Student: A lysine stands out at this site, meeting both acidic and greasy side chains of a 94-residue minibinder. It belongs to the target, a GNAT-family acetyltransferase from Alphaproteobacteria.

The target's sequence: MTVEIKQATAPEDLRDAYGLVHALAEHEGSLEYLKITEEAFVKKAMGDSPEIFAFTAKLDGDIVGVATGFRRLHIWNGTHLVELDDLYVVEAARGFGIGTKLLYAVGALGKAENVPVRWMVNEDNEGAIRLYEHIGAKVWIKGVCWWTPENIPG

The starting binder, our first template: FNVTYSELEVLSETETEIRKKGTATKDGTEYKLLVMIFYFPEDDGSQDIVIVVQVTDPKGKKKQFISLIEDDDDDDILDEILATLFELAEIIIQ

The two are predicted to dock like this:
């Protein structure tokens, strides 16, 4: 059994990553919120200053996990930070530590650039919170506000 | 692949992190390398190793490549690092 985790930079690997993001959205009934196309995803992840990054996990050559994210400006720090957006491992491949390995790959990105890594977790996901605290992350509880144009006054 | 590498100079080293610099040459063109190795210990005494290679071309354009290697006491870590660097050389080609 061979686990391969690396940053996806070639179009083929980026399409595999998008395919798993799409599969996640489909299985969660969230396809209506997945607005980015495969073509746009690949384009945003390629080039000298890509807008997004993706890591893939493959088990015996089959894609089984993905981590996506981007770099965002943190105004108070005066630098960017690394934002982890999706972290997903297919159910059949869970229990092999693949999610933690993907998280470490993203963590190494933060170490290499000397910036924090930030992500969200649902407050009721006690198992994930315990894992994140175990590996040294600090967890805060905050609300997320979402203000759509049709609901903004005027 | 017609890529040669300089000897790598250690910039810093801790128990969990090594940073090295050097050069790679491809078809007469010299690229700057920053090689970073991060060790993530596991509860069972094993560790995961994440290798980050930043490549800078003569015009200052940068690319960064990241892969994770499972550390196995049966294998030479240097050989695994070199294999990772050779794999990444294809990416340098465009």
């Amino acid at each position: 059994m061979t686990v391969e985790i690396k940053q996806a930079t070639a179009p083929e690997d980026l399409r595999d990553a998008y395919g798993l993001v799409h599969a996640l959205a489909e299985h969660e009934g969230s396809l209506e919120y997945l607005k980015i196309t495969e073509e746009a995803f690949v384009k945003k992840a390629m080039g000298d200053s890509p807008e997004i990054f993706a890591f893939t996990a493959k088990l015996d050559g089959d894609i089984v996990g993905v981590a996506t994210g981007f770099r965002r400006l943190h105004i108070w720090n005066g630098t960017h930070l690394v934002e982890l957006d999706d972290l997903y491992v297919v159910e059949a491949a869970r229990g092999f530590g693949i999610g933690t390995k993907l998280l470490y790959a993203v963590g190494a990105l933060g170490k290499a650039e000397n910036v924090p890594v930030r992500w969200m977790v649902n407050e009721d996901n006690e198992g994930a919170i315990r894992l994140y605290e175990h590996i040294g992350a600090k967890v805060w509880i905050k609300g997320v506000c979402w203000w759509t144009p049709e609901n903004i006054p005027g | 692949f017609n890529v040669t590498y300089s000897e790598l100079e250690v910039l810093s080293e801790t128990e969990t992190e090594i940073r090295k610099k050097g050069t790679a040459t491809k078809d007469g063109t010299e690229y700057k390398l920053l090689v970073m190795i991060f060790y993530f210990p596991e509860d069972d005494g094993s560790q995961d190793i994440v290798i980050v290679v930043q490549v800078t071309d003569p015009k200052g354009k940068k690319k960064q490549f990241i892969s994770l290697i499972e550390d196995d006491d049966d294998d030479d870590i240097l050989d695994e690092i070199l294999a990772t660097l050779f794999e990444l050389a294809e990416i340098i080609i465009q």

Tutor: That is target K101. Every structure and outcome here is predicted, and none is measured. The binder's sheet covers the helix bearing K101, while its fifth strand pairs with the backbone of target I5 and Q7. Mutations are always in the binder, made on the template, the best design so far.

Student: What does R19->I + F38->Y + L68->P do? R19 hydrogen-bonds to target K111's backbone, F38 covers target A108, K111 and A112, and L68 pairs with target I5 and touches K101.

Tutor: It ranks far lower, with no reliable pose. Proline lacks an amide hydrogen and probably disrupts strand pairing, though the other mutations may contribute.

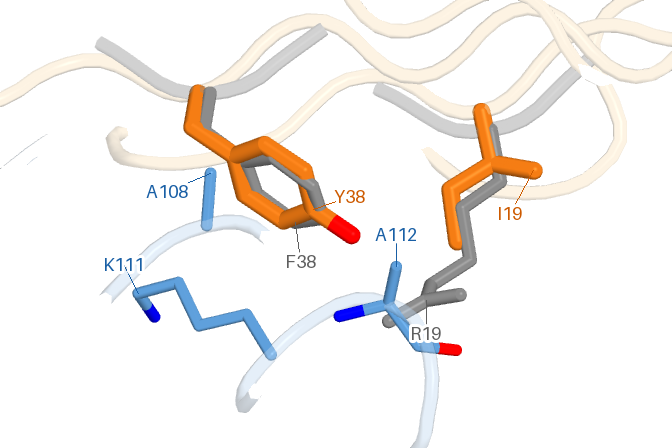
F38->Y and R19->I, laid onto the earlier pose by target A108, K111 and A112, with old side chains gray, new ones orange and target residues blue. Each close-up shows one of several predicted models, with close polar atoms joined by dashes; the discussion ignores those that don't recur across predictions.

Student: And M36->Y + F40->Y, on the third strand? M36 rests on target A112, F40 on target Y104 and A108.

Tutor: The pair is predicted to be very harmful, and the binder's placement becomes uncertain. Perhaps the larger side chains crowd the helix.

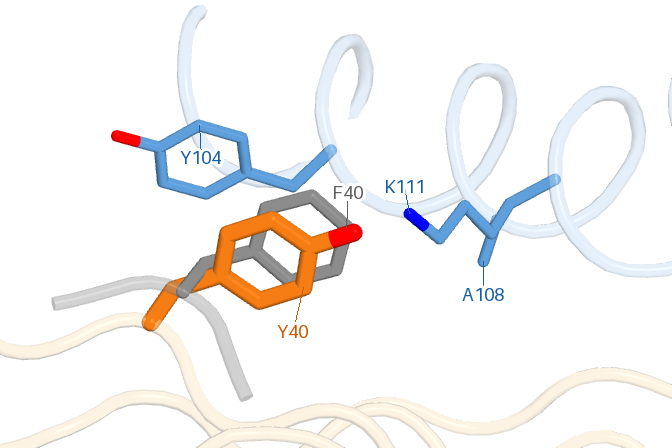
F40->Y beside target Y104, A108 and K111.

Student: In F65->Y + L78->D, fifth-strand F65 grazes target Q7, while L78, on the binder's helix, has no steady target contact.

Tutor: This mutant ranks higher and becomes the template. Y65 lies against target Q7 and T9, D78 makes no lasting contact, and binder E17 loses its salt bridge to target K111. Tyrosine may suit those polar neighbors, but neither mutation is tested alone.

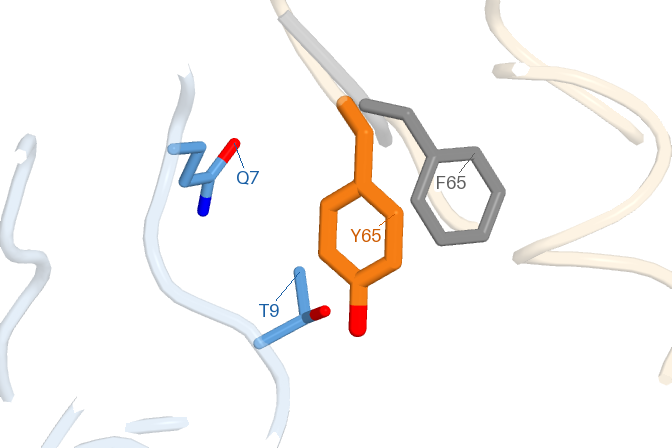
F65->Y beside target Q7 and T9.

Student: How about M36->I + I66->V? M36 touches target A112; fifth-strand I66 pairs with target Q7 and nestles against F55 and L109.

Tutor: It ranks lower. Both keep their partners, and V66 adds target A105, but binder F38, V50 and E70 lose some packing. The new shapes may shift how the sheet sits.

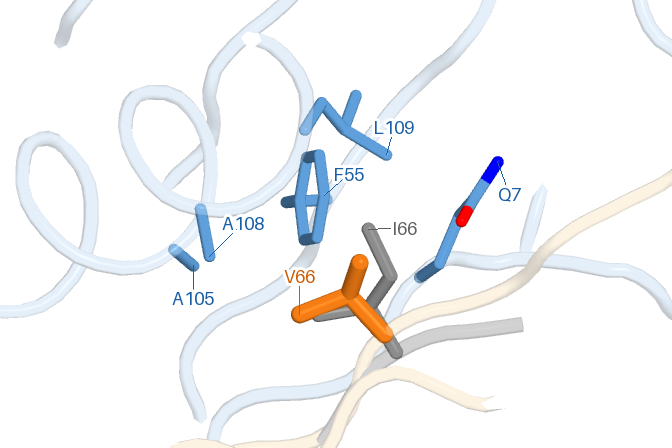
I66->V among target Q7, F55, A105 and L109.

Student: Take V50->F + V52->Q + L68->M + E87->W. The fourth-strand valines cover target Y104, A105, A108 and A112. L68 meets target I5 and K101, and helical E87 forms a salt bridge with target K6.

Tutor: Together they are predicted to be very harmful, leaving no trustworthy pose. Target alanines let the sheet approach closely, so larger replacements for the valines may not fit.

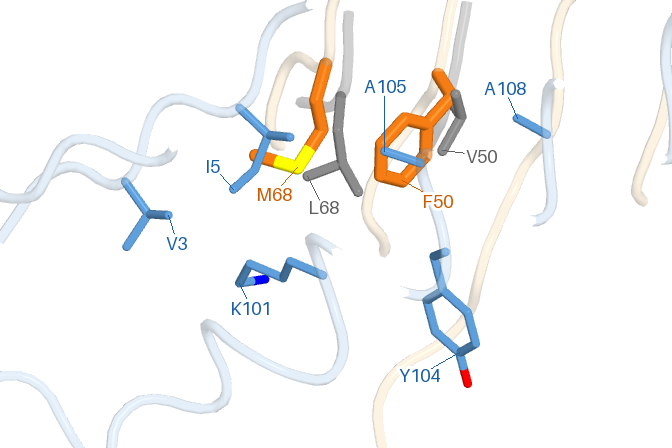
V50->F and L68->M near target I5, K101, Y104 and A108.

Student: What of D73->G + L85->A + I91->E? Loop D73 and helical L85 have no regular target partner; helical I91 brushes target T9.

Tutor: That set is predicted to be helpful and gives the new template. E91 forms a salt bridge with target K6, while G73 and A85 remain unengaged. Binder E17 regains target K111, and Y65 leaves target Q7. The added charge pairing is a plausible cause, though not isolated.

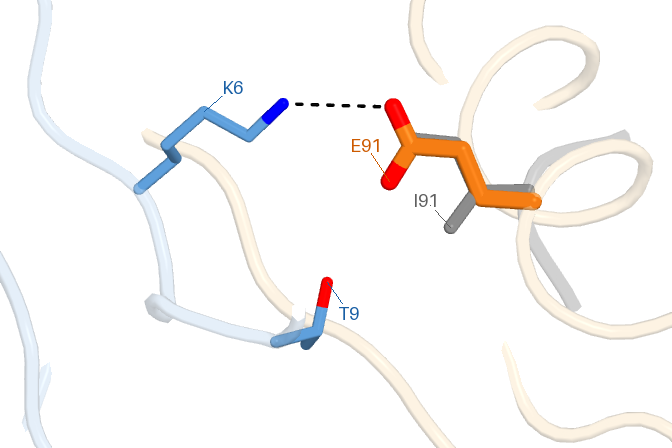
I91->E beside target K6 and T9.

Student: Consider E17->Q + Q64->T + Y65->S + L68->W. In order, the old residues meet target K111, E113, T9, and I5 with K101.

Tutor: It ranks far below the template, and no convincing complex emerges. Tryptophan may be too bulky for the paired strand, while the other changes could remove useful contacts.

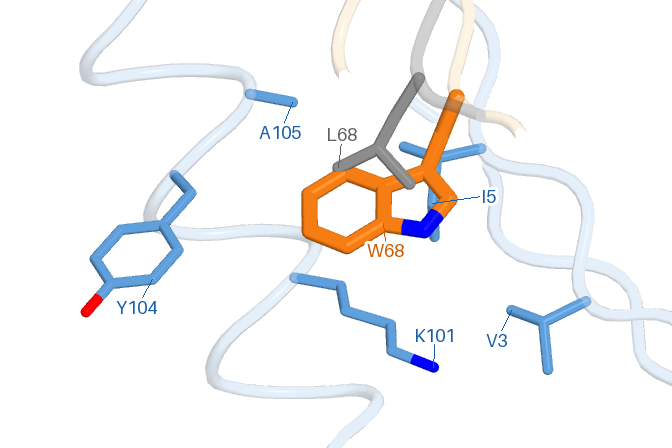
L68->W near target I5, K101 and Y104.

Student: And V10->I + I18->T + F86->H? These lie on the first strand, second strand and helix, without steady target contacts.

Tutor: They are predicted to be harmless, ranking about level, so the template stays. The replacements do not engage the target either, which probably explains it.

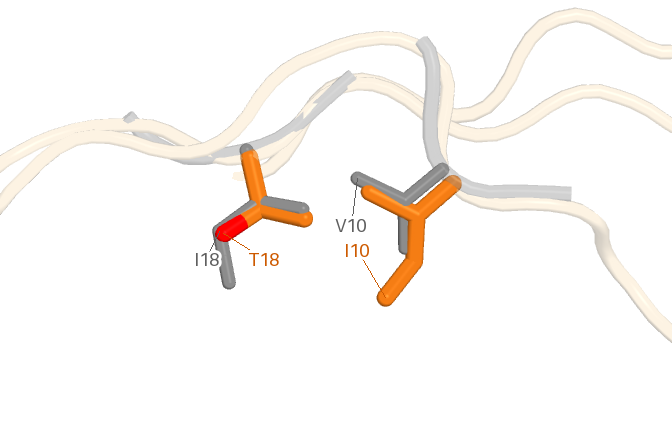
V10->I and I18->T, with no target residue near enough to draw.

Student: What happens with K26->L + Y65->R + L68->F? Second-strand K26 is outside the interface, Y65 touches target T9, and L68 meets target I5 and K101.

Tutor: The mutant ranks far lower. R65 only skims T9. F68 keeps its packing, but the backbone bonds from binder 68 to target I5 and binder I66 to target Q7 disappear. Loosened strand pairing is the likely cost.

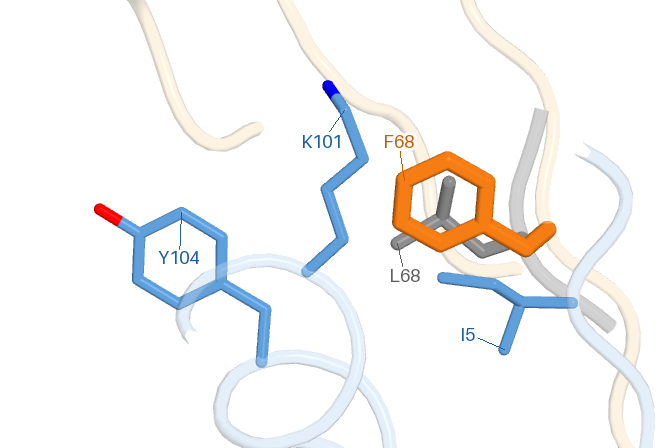
L68->F beside target I5, K101 and Y104.

Student: How does F40->M + V52->F + L68->F fare? F40 covers target Y104 and A108, V52 target A112, and L68 target I5 and K101.

Tutor: It is predicted to be very harmful. M40 retains just Y104, F52 adds target A108 and L109, and F68 loses its backbone bond. Binder F38 and D48 shed packing too, so the new rings may prop the sheet out of position.

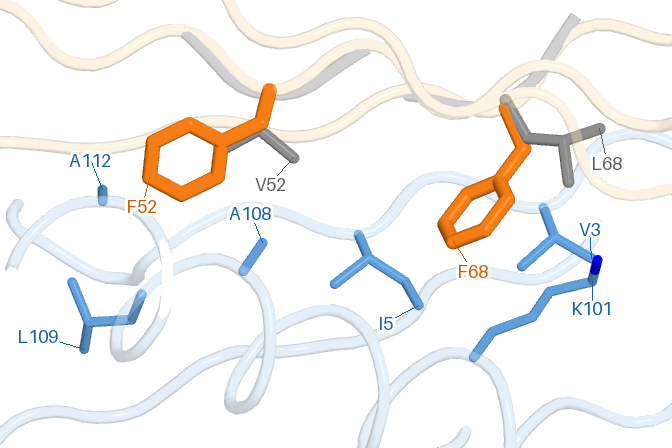
L68->F and V52->F near target I5, K101, L109 and A112, with the old binder laid onto the new pose.

Student: Then K26->L + Y65->L, where K26 has no target partner and Y65 leans on target T9?

Tutor: This ranks about the same, and the template is kept. L26 stays uninvolved, L65 touches target Q7 instead, and binder E91 hydrogen-bonds to T9. Position 65 apparently needs no ring, and K26->L looks an unlikely cause of the earlier drop.

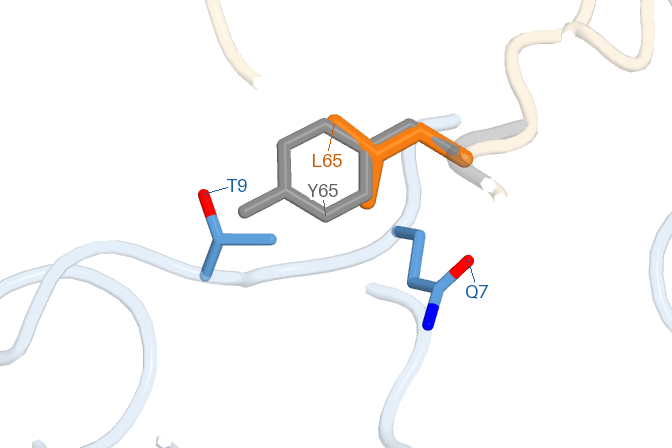
Y65->L beside target Q7 and T9.

Student: What about P41->F + L68->F + E70->L? Third-strand P41 grazes target Y104, L68 meets target I5 and K101, and fifth-strand E70 salt-bridges that lysine.

Tutor: It ranks much lower. F41 finds no partner, L70 hardly reaches K101, and binder D48 and V50 lose packing. F68 keeps its backbone bond here, so pairing alone seems insufficient. The lost charge and added bulk are both suspects.

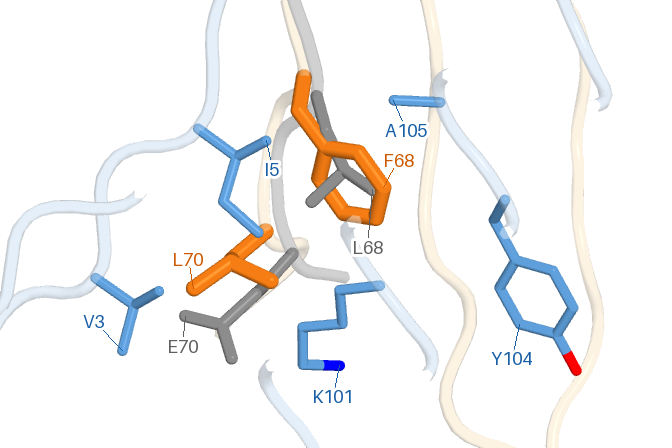
L68->F and E70->L near target I5, K101 and Y104.

Student: Take M36->Y + D48->E + E91->H. M36 touches target A112. The binder's fourth-strand D48 salt-bridges target K101 and touches Y104, while E91 pairs with target K6.

Tutor: This combination is predicted to be very harmful. Without a dependable pose, contacts cannot explain why, although M36->Y also appears in an earlier steep drop.

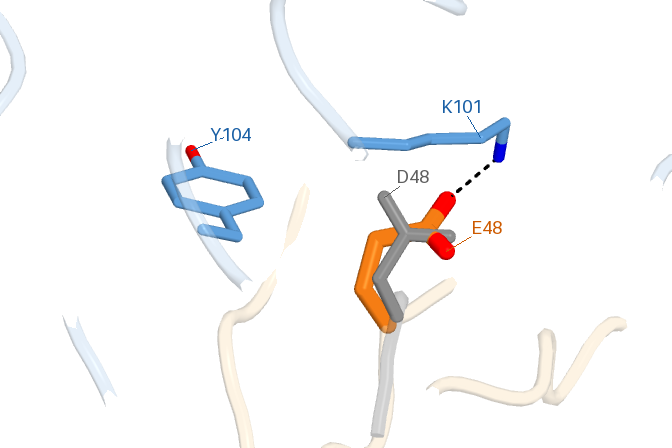
Binder D48->E beside target K101 and Y104.

Student: And E42->Q + V50->I + Q64->E? Third-strand E42 skims target Y104, V50 covers target Y104, A105 and A108, and fifth-strand Q64 hydrogen-bonds to target E113.

Tutor: The ranking is far lower, with the docking unresolved. E64 would plausibly repel E113, and isoleucine may overfill the space over the helix.

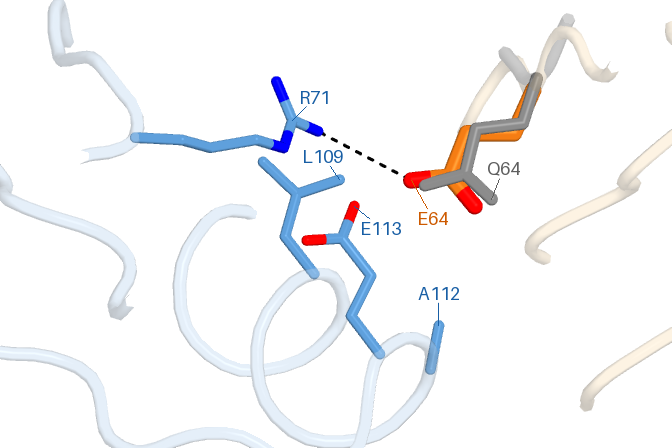
Q64->E near target R71, L109 and E113.

Student: What does V10->I + D48->N + V50->A + F86->H do? V10 and F86 lack target partners, binder D48 meets target K101 and Y104, and V50 covers target Y104, A105 and A108.

Tutor: It ranks higher and takes over as template. N48 hydrogen-bonds to K101 and keeps Y104, while A50 just brushes A108. Binder K63 and I66 gain hydrogen bonds to target G47 and Q7, though E70 loses packing against K101. I10 and H86 make no steady contact and appear in the earlier neutral mutant, which points to positions 48 and 50. Alanine may let the sheet settle more comfortably.

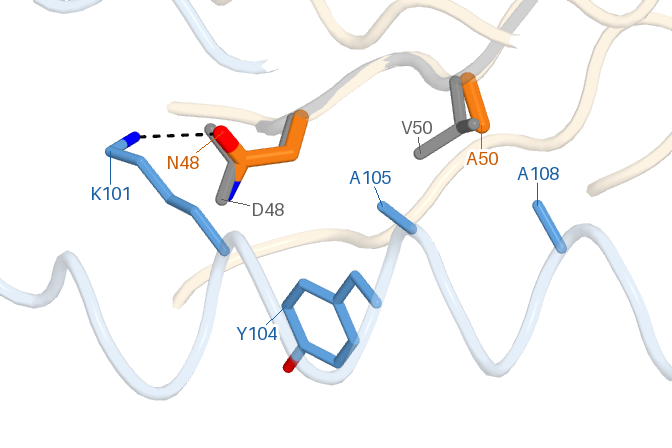
Binder D48->N and V50->A against target K101, Y104, A105 and A108.

Student: How about F40->Y + N48->F + Y65->H + E70->Y? F40 and N48 touch target Y104, N48 and E70 bond to target K101, and Y65 rests on target T9.

Tutor: These are predicted to be very harmful. Y40 gains a hydrogen bond to Y104's backbone and H65 keeps T9, but F48 merely leans on K101 and Y70 disengages. Stripping the lysine of polar partners probably outweighs the gain.

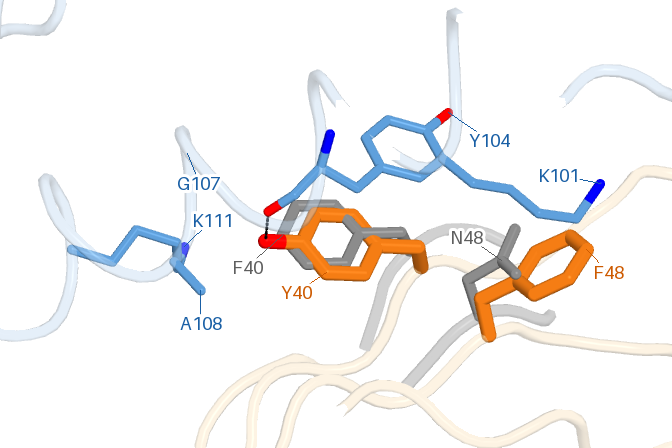
F40->Y and N48->F near target K101, Y104 and A108.

Student: And E17->G + F38->S + D43->S + E70->R? Second-strand E17 now just grazes target K111, and loop D43 target H134. F38 covers target A108, K111 and A112, and E70 salt-bridges target K101.

Tutor: It ranks far lower. S38 scarcely reaches K111, and the other replacements hold no steady contact. Losing the ring likely uncovers the helix, while arginine offers K101 a like charge.

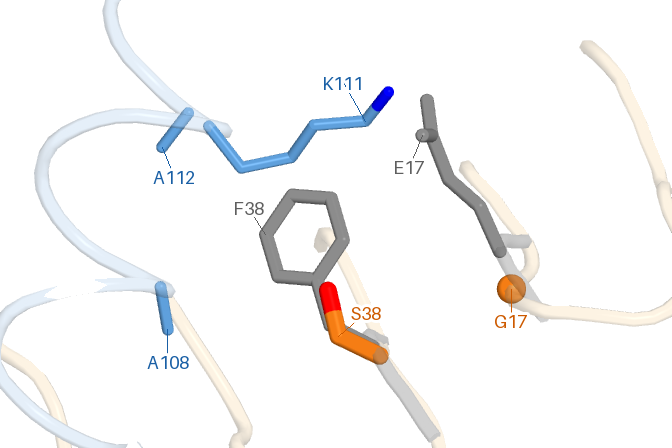
F38->S and E17->G near target A108, K111 and A112.

Student: Which design comes out best overall?

Tutor: The one combining F65->Y + L78->D, D73->G + L85->A + I91->E, and V10->I + D48->N + V50->A + F86->H. It ranks far above the start, with a confidently predicted interface.

Its sequence: FNVTYSELEILSETETEIRKKGTATKDGTEYKLLVMIFYFPEDDGSQNIAIVVQVTDPKGKKKQYISLIEDDGDDDIDDEILATAHELAEEIIQ

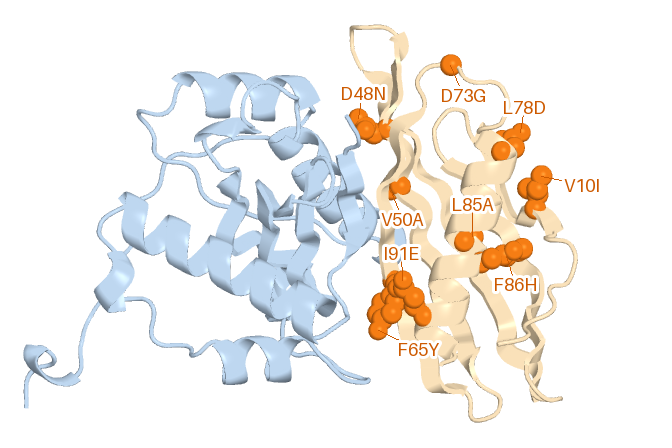
The final complex, target pale blue and binder pale orange, with side chains that differ from the start as orange spheres.

Student: So what does this target want from a binder?

Tutor: The mutations come in groups, so individual preferences are inferences. The predictions favor a strand paired with target I5 and Q7, carrying aliphatic I66 and L68. Over the target helix, they favor the binder's hydrophobic M36, F38 and F40 beside small A50 and V52.

Around that core, they favor polar partners: binder N48 and E70 for target K101, Q64 for target E113, E91 for target K6, and K61 and K63 for target D48. Binder position 65 accepts tyrosine or leucine.

They disfavor added bulk at binder 36, 50 or 52, losing the F38 ring, and facing target K101 or E113 with a like charge. Keeping binder L68 and E70 also looks safest, since every mutant replacing either ranks far lower.